# An antibody Fv against a HigA family antidote protein

The target, a bacterial addiction module antidote protein of the HigA family: MIPEFAGTAESVSRDEGLYRPHPGDVFKRRCLSKSRLKQPEIAALMGISPKHLSRFINGHVSVQIELARKLESVTNISAAAWLNYQNAYDLYKTSSSKPAKQLIYG

The starting Fv, with heavy (HC) and light (LC) chains each numbered sequentially: VH: QVKLVQSGAEVKKPGASVKVSCKASGYTFTDYFIAWVRQAPGQGLEWIGEIHPANGFTNYAQKFQGRATMTADTSTSTVYMELSSLRSEDTAVYYCARLNLYILALDVWGQGTTVTVSS VL: DIQMTQSPSSLSASVGDRVTITCQASQDINKYLNWYQQKPGKAPKLLIYYANNLLSGVPSRFSGSGSGTDYTFTISSLQPEDIATYYCQQDSELPVTFGGGTKVEIK

The two are predicted to dock like this:
């Protein structure tokens, strides 16, 4: 039996363009929606300004390592998970990659 | 493979409590919420609530507030849902399901646990 | 709470027919709407999230559309294995709520 080579680089597909929420929307809908604290109080607990928190919630601030650790501290959702949500959103928002004229192997 | 495996069928009398378990495998247990959804015979789906296993944070539908209690055991990757003061209308199949926060949808479901409440 | 009104409650169609199910939310849910398939005796299975995003491995004959309060689920060419009950579900705010379901049968 000869293996089929349909798995060439041309046949590889990726889930680019599938919707992924911004981490701020995840925070708003799963963490913030049931908080008894107001946004300025939450920002104070995180050690960030209320404006910075508001921009994050509204999708204008990306999660980087420092913010991910602060989010972990108030949500107990891991910093790694927050960074992963951000990466998924970023790949969704940017254009799909174009294949290079050739792969580097060779 | 991501899997949720639930405990077996239960038969209870009115006024009793039931505790259903949901064991997770194949993913980072503490990074996902687990929701509980029930379905009475011939009826639709009804959300009971959800738990975040890492910290025990819960959200309950108002109808179940005070009667439902969800807990998690991270050492066994298991979530529990206890429903107290059972009535005949609590007869249903109880499902646990994983909330995938990457897409905000219930992407993996347990097989269901039938709870029958009869006098 | 957001109420989800799903219609029809049941339908019968022939193999190959186009099937359309609608779901109306009591307020704007901003496309945070998911579709599930449930076969008899089985747990529900996620097919579509965020109104129109097909989960990997779901056949392309399934699709979703809509925005605001009005959403539509379509099976472009009904197959025998599509006999099931279909549910919409909003995830715009807690508590999570489901539509009443649509039972799809082959006539």
């Amino acid at each position: 039996m000869i293996p089929e080579f349909a798995g060439t680089a041309e046949s590889v597909s990726r889930d680019e363009g599938l919707y992924r929420p911004h981490p701020g929307d995840v925070f708003k809908r799963r963490c913030l929606s049931k908080s008894r604290l107001k946004q300025p109080e939450i920002a104070a607990l995180m050690g960030i300004s209320p404006k910075h928190l508001s921009r994050f919630i509204n999708g204008h601030v990306s999660v980087q390592i420092e913010l991910a650790r602060k989010l972990e501290s108030v949500t107990n959702i891991s910093a790694a998970a927050w960074l992963n949500y951000q990466n998924a959103y970023d790949l969704y928002k940017t254009s799909s990659s174009k294949p290079a004229k050739q792969l580097i192997y060779g | 493979q991501v899997k949720l495996v639930q405990s077996g069928a239960e038969v209870k009398k009115p006024g009793a409590s039931v505790k259903v378990s949901c064991k997770a495998s194949g993913y980072t247990f503490t990074d996902y919420f687990i929701a509980w959804v029930r379905q009475a015979p011939g009826q639709g789906l009804e959300w009971i609530g959800e738990i975040h296993p890492a910290n025990g944070f819960t959200n309950y539908a108002q109808k179940f507030q005070g009667r439902a209690t969800m807990t998690a055991d991270t050492s066994t990757s298991t979530v529990y849902m206890e429903l107290s003061s059972l009535r005949s209308e609590d007869t249903a199949v109880y499902y646990c399901a994983r909330l995938n926060l990457y897409i905000l949808a219930l992407d993996v479901w347990g097989q269901g646990t039938t709870v029958t409440v009869s006098s | 709470d957001i109420q989800m009104t799903q219609s029809p409650s049941s339908l019968s169609a022939s193999v190959g027919d186009r099937v359309t199910i609608t779901c109306q939310a009591s307020q704007d849910i901003n496309k945070y709407l998911n579709w599930y398939q449930q076969k008899p005796g089985k747990a529900p299975k996620l097919l579509i999230y965020y109104a129109n995003n097909l989960l990997s491995g779901v056949p392309s004959r399934f699709s979703g559309s809509g925005s605001g309060t009005d959403y539509t689920f379509t099976i472009s060419s009904l197959q025998p294995e599509d006999i099931a009950t279909y549910y919409c579900q909003q995830d715009s705010e807690l508590p999570v709520t489901f539509g009443g379901g649509t039972k799809v049968e082959i006539k």

Nothing here is measured in the laboratory; all structures and effects on binding are a model's predictions.

## The surface around Ile77, Arg29 and Arg30

Introducing HC His52 to Lys and LC Leu94 to Ile keeps predicted affinity about level. In CDR-H2, the histidine rests against target Ile77, whereas the lysine only grazes target Lys34. Either aliphatic residue at LC 94 stays at the edge of the target. The starting design remains the parent sequence.

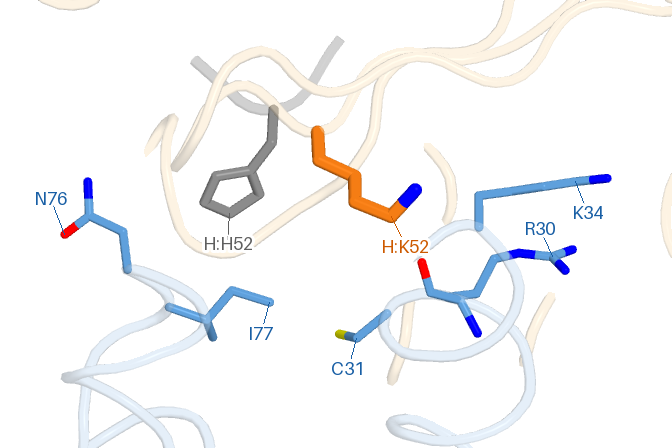
HC His52 to Lys near target Lys34 and Ile77, with the old side chain gray, the new one orange and target residues blue. Here and below, any dashes link polar atoms that lie close in one sampled model; the discussion ignores those that don't recur across predictions.

Predicted affinity following HC Leu99 to Asp and LC Tyr50 to His turns out much higher. The CDR-H3 leucine merely lies against target Arg30, while aspartate adds a salt bridge to this helical residue. The pose shifts, and HC Glu50 gives up its own bridge to Arg30. LC His50 packs against target Tyr19, as the tyrosine does. Better placement of a negative charge is a plausible cause, though the pair is not separated. Both changes enter the parent sequence.

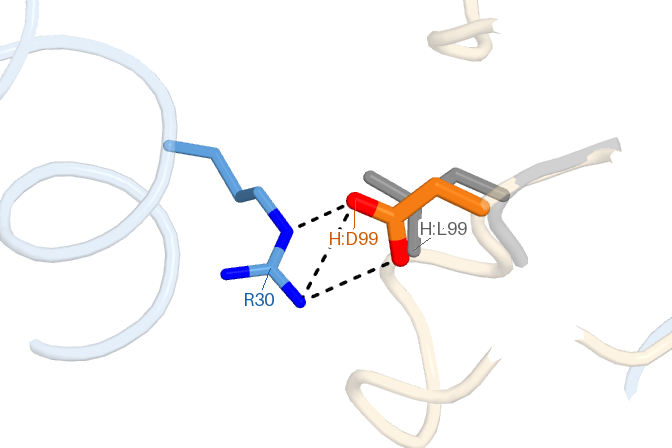
HC Leu99 to Asp beside target Arg30.

For HC Leu101 to Trp with LC Ser92 to Asp, the computed verdict is improved binding. In an adjusted pose, the broad indole keeps the leucine's contacts with target Val26, Arg30 and Tyr85 and also reaches Cys31 and Ile77. In CDR-L3, a backbone hydrogen bond to target Arg29 gives way to a salt bridge. Fuller packing and charge pairing may both contribute, and both changes are carried forward.

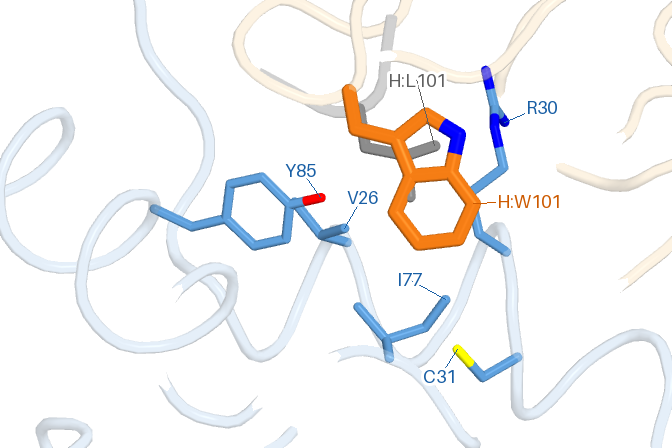
HC Leu101 to Trp among target Val26, Arg30, Cys31, Ile77 and Tyr85.

Consider LC Asn30 to Ser and LC Asp91 to Gln. Relative to the parent sequence, predicted affinity is neither raised nor lowered. LC 30 only brushes target Arg29 in either form. LC Gln91 replaces a salt bridge to target Arg30 with a backbone hydrogen bond. This charge seems dispensable, perhaps because HC Asp99 already pairs with the arginine. Neither change is kept.

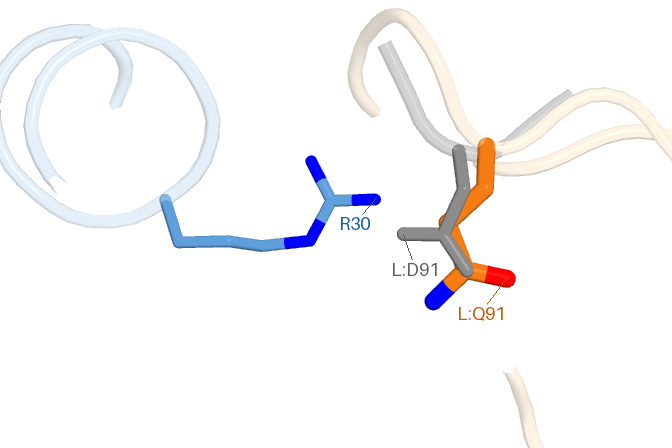
LC Asp91 to Gln beside target Arg30.

## CDR-H3 and the surrounding positions

Introducing HC Trp101 to Ile and LC Val96 to Glu lowers predicted affinity sharply. The pose moves, and the smaller isoleucine fails to reach target Cys31 and Ile77. LC Glu96 comes just within reach of target Arg30, which the valine does not steadily touch, but forms no salt bridge. Lost packing and a poorly paired charge could each be costly. The parent sequence stands.

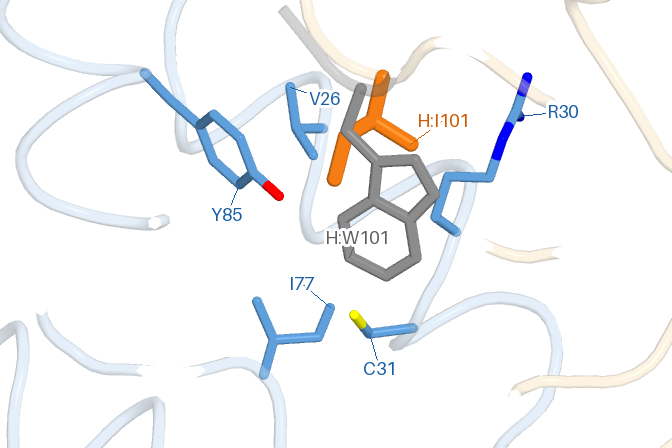
HC Trp101 to Ile among target Val26, Arg30, Cys31, Ile77 and Tyr85.

Modelled affinity following HC Ile103 to Gly and HC Asp107 to Gly turns out far lower. Packing between HC 103 and target Arg20 is replaced by a backbone hydrogen bond to Arg29, while HC 107 has no steady contact either way. As the binder shifts, HC Trp101, HC Tyr102 and HC Leu104 all lose some packing. The glycines may leave CDR-H3 too flexible, and neither is retained.

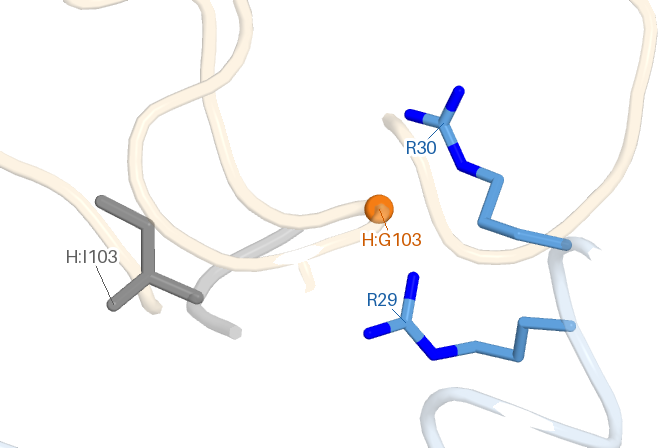
HC Ile103 to Gly near target Arg29 and Arg30, with the old binder laid onto the new pose.

With HC Tyr32 to Ser and LC Leu55 to Asp, the predicted verdict is worsened binding. The CDR-H1 tyrosine hydrogen-bonds to the backbone of target Ala6, a link the short serine does not make. LC 55 has no stable target contact before or after, so any effect there is probably indirect. Both changes are dropped.

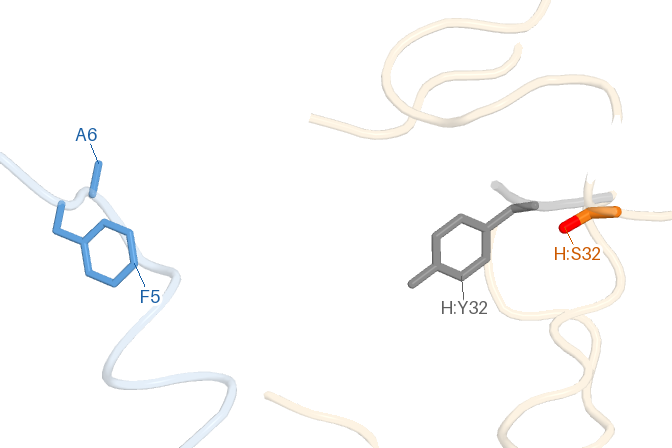
HC Tyr32 to Ser near target Phe5 and Ala6.

## The loop at Leu18 and Tyr19

Consider LC Asn53 to Thr and LC Val96 to Leu. Against the parent sequence, predicted affinity is raised. The CDR-L2 threonine still packs against target Leu18 and Tyr19 but lacks the asparagine's hydrogen bond to the Tyr19 backbone. LC Leu96 just reaches target Arg30, and LC Ser56 gains a hydrogen bond to target Asp15. These modest differences do not clearly explain the gain. Both changes join the parent sequence.

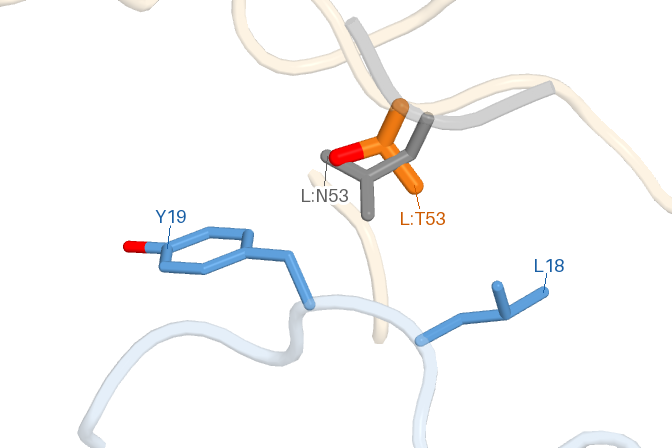
LC Asn53 to Thr beside target Leu18 and Tyr19.

## The residues facing Arg30

Introducing HC Asp99 to Tyr and HC Trp101 to Asp greatly lowers predicted affinity. No reliable pose emerges, so new contacts cannot be described. The pair removes both the acid that bridges to target Arg30 and the ring that covers the neighboring nonpolar surface, and an acid at HC 101 evidently does not compensate. The parent sequence is unchanged.

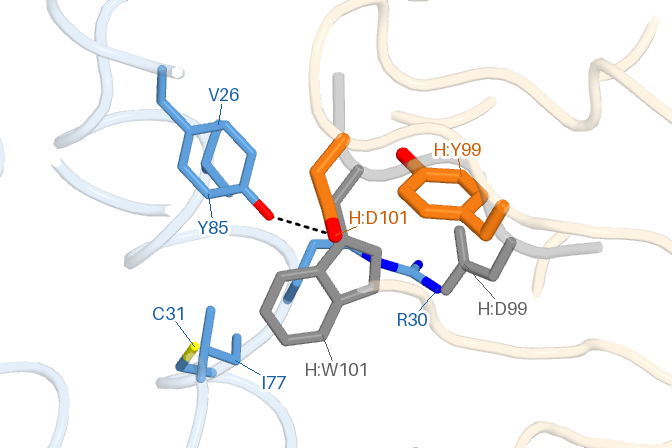
HC Asp99 to Tyr and HC Trp101 to Asp, with target Val26, Arg30, Cys31, Ile77 and Tyr85.

Computed affinity following HC Asp99 to Gln and LC Asp91 to Glu turns out lower. In a shifted pose, neutral HC Gln99 hardly meets target Arg30. LC Glu91 preserves its salt bridge to that arginine and adds packing and a backbone hydrogen bond. Together with the tolerance for LC Gln91, this suggests that HC 99 holds the more important charge. Neither change is kept.

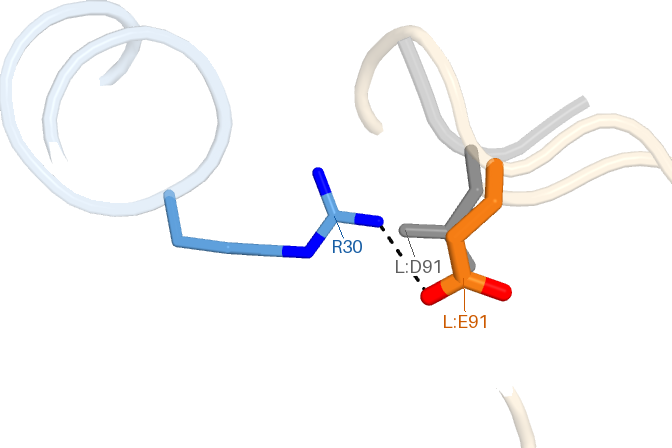
LC Asp91 to Glu beside target Arg30.

## The flanking loops and nearby helices

For HC Asn55 to Thr with LC His50 to Val, the modelled verdict is weaker binding. The threonine still touches target Asn76 but loses the hydrogen bond to its backbone. The valine still meets target Tyr19, though without a ring to lay against it. Either difference might matter, and the parent sequence stays.

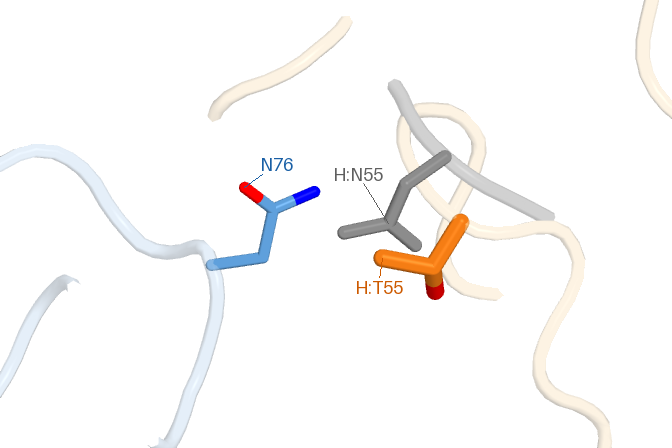
HC Asn55 to Thr beside target Asn76.

Consider LC Ser56 to Ile and LC Asp92 to Phe. Predicted affinity is lowered relative to the parent sequence. LC 56 trades its hydrogen bond to target Asp15 for packing against Leu18. LC 92 trades its salt bridge to target Arg29 for packing and a backbone hydrogen bond. The shifted CDR-H3 gains contacts with target Ala9 and Ser11, but these apparently do not repay the lost polar pairings. Both changes are discarded.

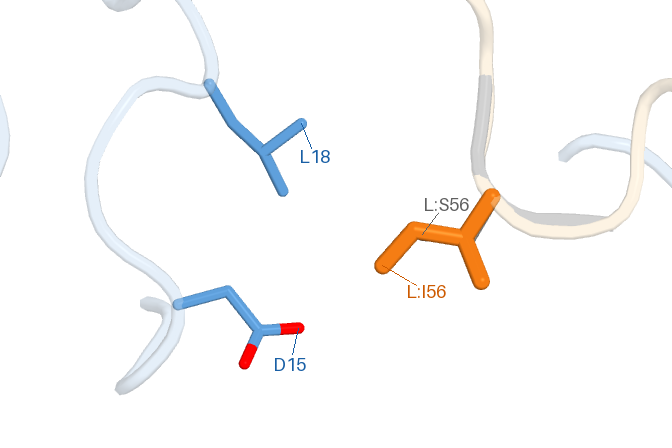
LC Ser56 to Ile near target Asp15 and Leu18, with the old binder laid onto the new pose.

Introducing HC Trp101 to Phe and LC Tyr32 to Ile lowers expected affinity by a wide margin. Like leucine and isoleucine at HC 101, phenylalanine misses target Cys31 and Ile77, suggesting that reach matters beyond aromatic character. In CDR-L1, the tyrosine packs against and hydrogen-bonds to target Tyr19 and Asp25, and also touches Arg29. Isoleucine retains only the Arg29 contact. The loss cannot be assigned to either change alone, and neither is adopted.

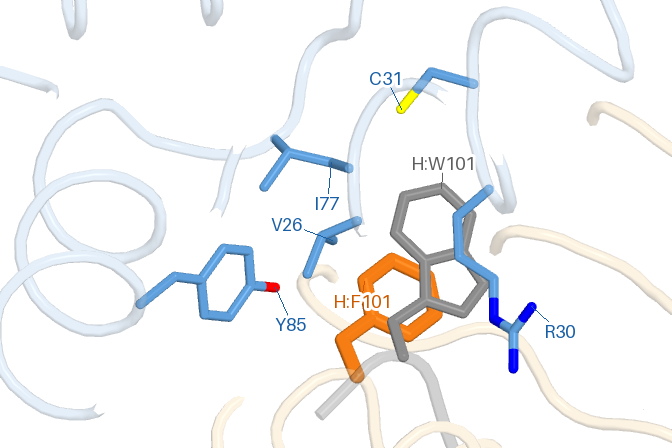
HC Trp101 to Phe among target Val26, Arg30, Cys31, Ile77 and Tyr85.

## CDR-H2 and the helix carrying Lys34

Predicted affinity following HC Phe57 to Leu and HC Asn59 to Phe turns out higher. HC 57 goes from no steady contact to a light touch on target Thr75 and Ile77. HC Phe59 packs against target Lys34, as the asparagine does, but its ring may better suit the lysine's hydrocarbon stem. The pose also shifts, bringing HC Leu104 against target Arg29 and the framework residues LC Lys45 and LC Leu47 against target Phe5. Some of the benefit may therefore arise at a distance. Both changes enter the parent sequence.

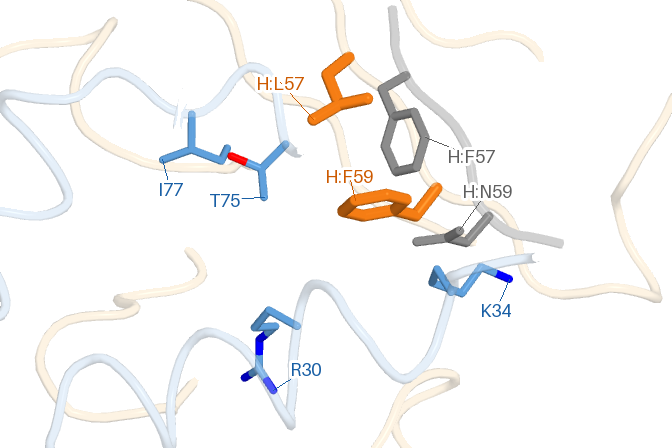
HC Phe57 to Leu and HC Asn59 to Phe near target Arg30, Lys34, Thr75 and Ile77.

## CDR-H3 between Arg20 and Ala88

With HC Asp99 to Ser and HC Ile103 to Leu, the computed verdict is much worse binding. Neither new residue holds a steady contact, so both the salt bridge to target Arg30 and the packing against Arg20 disappear. The binder moves, also losing touch with target Cys31 and Phe5. Serine lacks the charge, and leucine's different branching may fit poorly. The parent sequence stands.

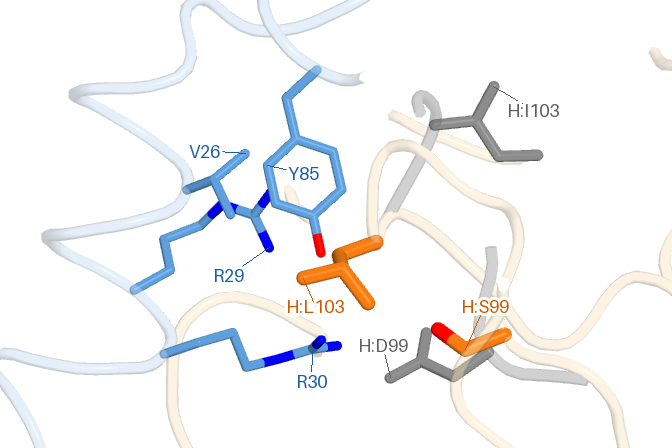
HC Asp99 to Ser and HC Ile103 to Leu near target Val26, Arg29, Arg30 and Tyr85, with the old binder laid onto the new pose.

Consider HC Phe59 to Tyr and HC Leu104 to Pro. Compared with the parent sequence, predicted affinity is greatly lowered. The tyrosine stays against target Lys34 and adds a hydrogen bond to the Arg30 backbone. The proline keeps the leucine's contact with target Pro21 but not those with Arg29 and Arg30. In the altered pose, HC Asp99 also loses its salt bridge. Proline's short reach and constrained backbone are plausible causes, and neither change is kept.

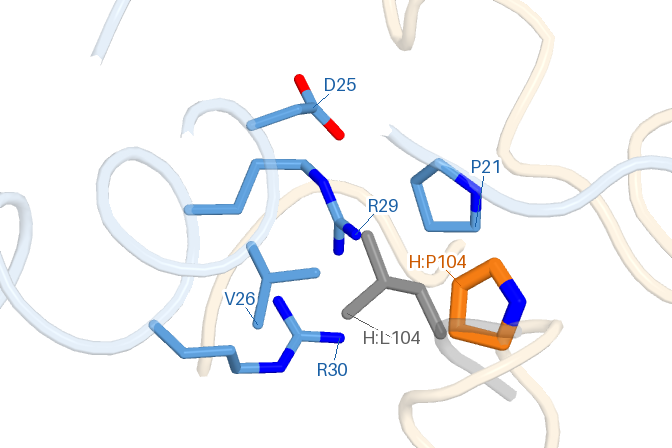
HC Leu104 to Pro near target Pro21, Arg29 and Arg30.

Introducing HC Tyr102 to Leu and HC Leu104 to Val lowers modelled affinity steeply. HC Leu102 still meets target Asn84 and Tyr85 but no longer Ala88. HC Val104, like the proline, reaches only target Pro21, and framework contacts with target Phe5 are lost too. Both side chains appear too small for their sites, so the parent sequence remains.

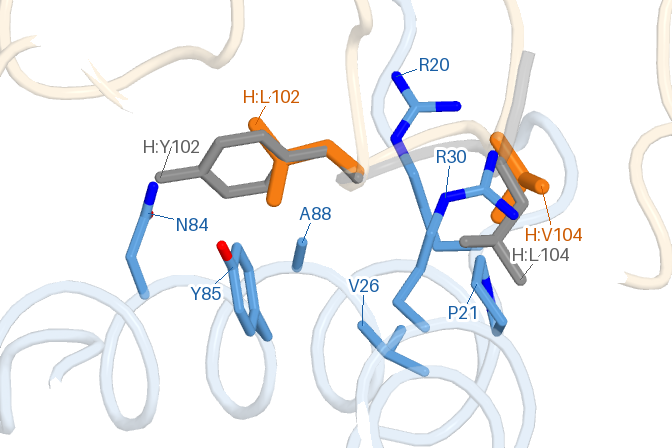
HC Tyr102 to Leu and HC Leu104 to Val near target Pro21, Arg30, Asn84, Tyr85 and Ala88.

## The light chain beside Arg29 and Ser33

Predicted affinity following LC Asn30 to Thr and LC Glu93 to Asp turns out essentially unchanged. LC 30 goes from grazing target Arg29 to hydrogen-bonding with it, while either acid at LC 93 only skims target Arg29 and Ser33. LC Asp91 and LC Leu94 lose backbone hydrogen bonds, which may offset the new one. Neither change is carried forward.

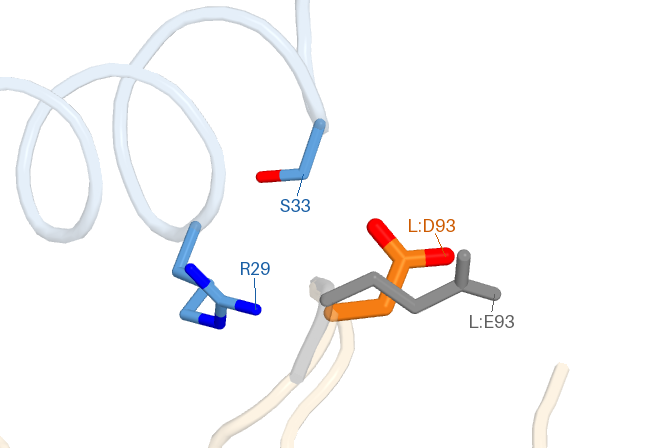
LC Glu93 to Asp near target Arg29 and Ser33.

## What the target wants from a binder

The best design carries HC Leu57, Phe59, Asp99 and Trp101 together with LC His50, Thr53, Asp92 and Leu96. It has a confidently modelled interface and is predicted to bind far better than the starting Fv.

Its sequence: VH: QVKLVQSGAEVKKPGASVKVSCKASGYTFTDYFIAWVRQAPGQGLEWIGEIHPANGLTFYAQKFQGRATMTADTSTSTVYMELSSLRSEDTAVYYCARDNWYILALDVWGQGTTVTVSS VL: DIQMTQSPSSLSASVGDRVTITCQASQDINKYLNWYQQKPGKAPKLLIYHANTLLSGVPSRFSGSGSGTDYTFTISSLQPEDIATYYCQQDDELPLTFGGGTKVEIK

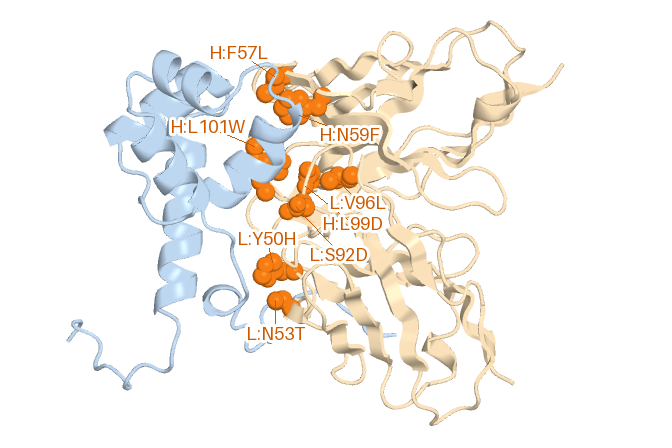
The whole final complex, with the target pale blue, the binder pale orange and side chains that differ from the start as orange spheres.

Because the changes come in pairs, preferences at single positions are inferences. The predictions favor acids facing the target's helical arginines, especially HC Asp99 at Arg30, with LC Asp92 at Arg29. The charge at LC 91 appears less necessary.

They also favor close packing by CDR-H3. This means tryptophan at HC 101, spanning target Val26, Arg30, Cys31, Ile77 and Tyr85, and tyrosine at HC 102, reaching Ala88. Isoleucine at HC 103 meets target Arg20, and leucine at HC 104 extends from Pro21 to Arg29 and Arg30.

Around this center, the preferred designs have LC Tyr32 bonding to target Tyr19 and Asp25, LC His50 and LC Thr53 against Tyr19, HC Asn55 bonding to the Asn76 backbone, and HC Phe59 against Lys34. LC 30, 93 and 94 appear to tolerate conservative changes.

The predictions argue against removing the charge at HC 99, shrinking the side chains from HC 101 to 104, placing glycine or proline in that stretch, and exchanging well-paired polar groups for nonpolar ones.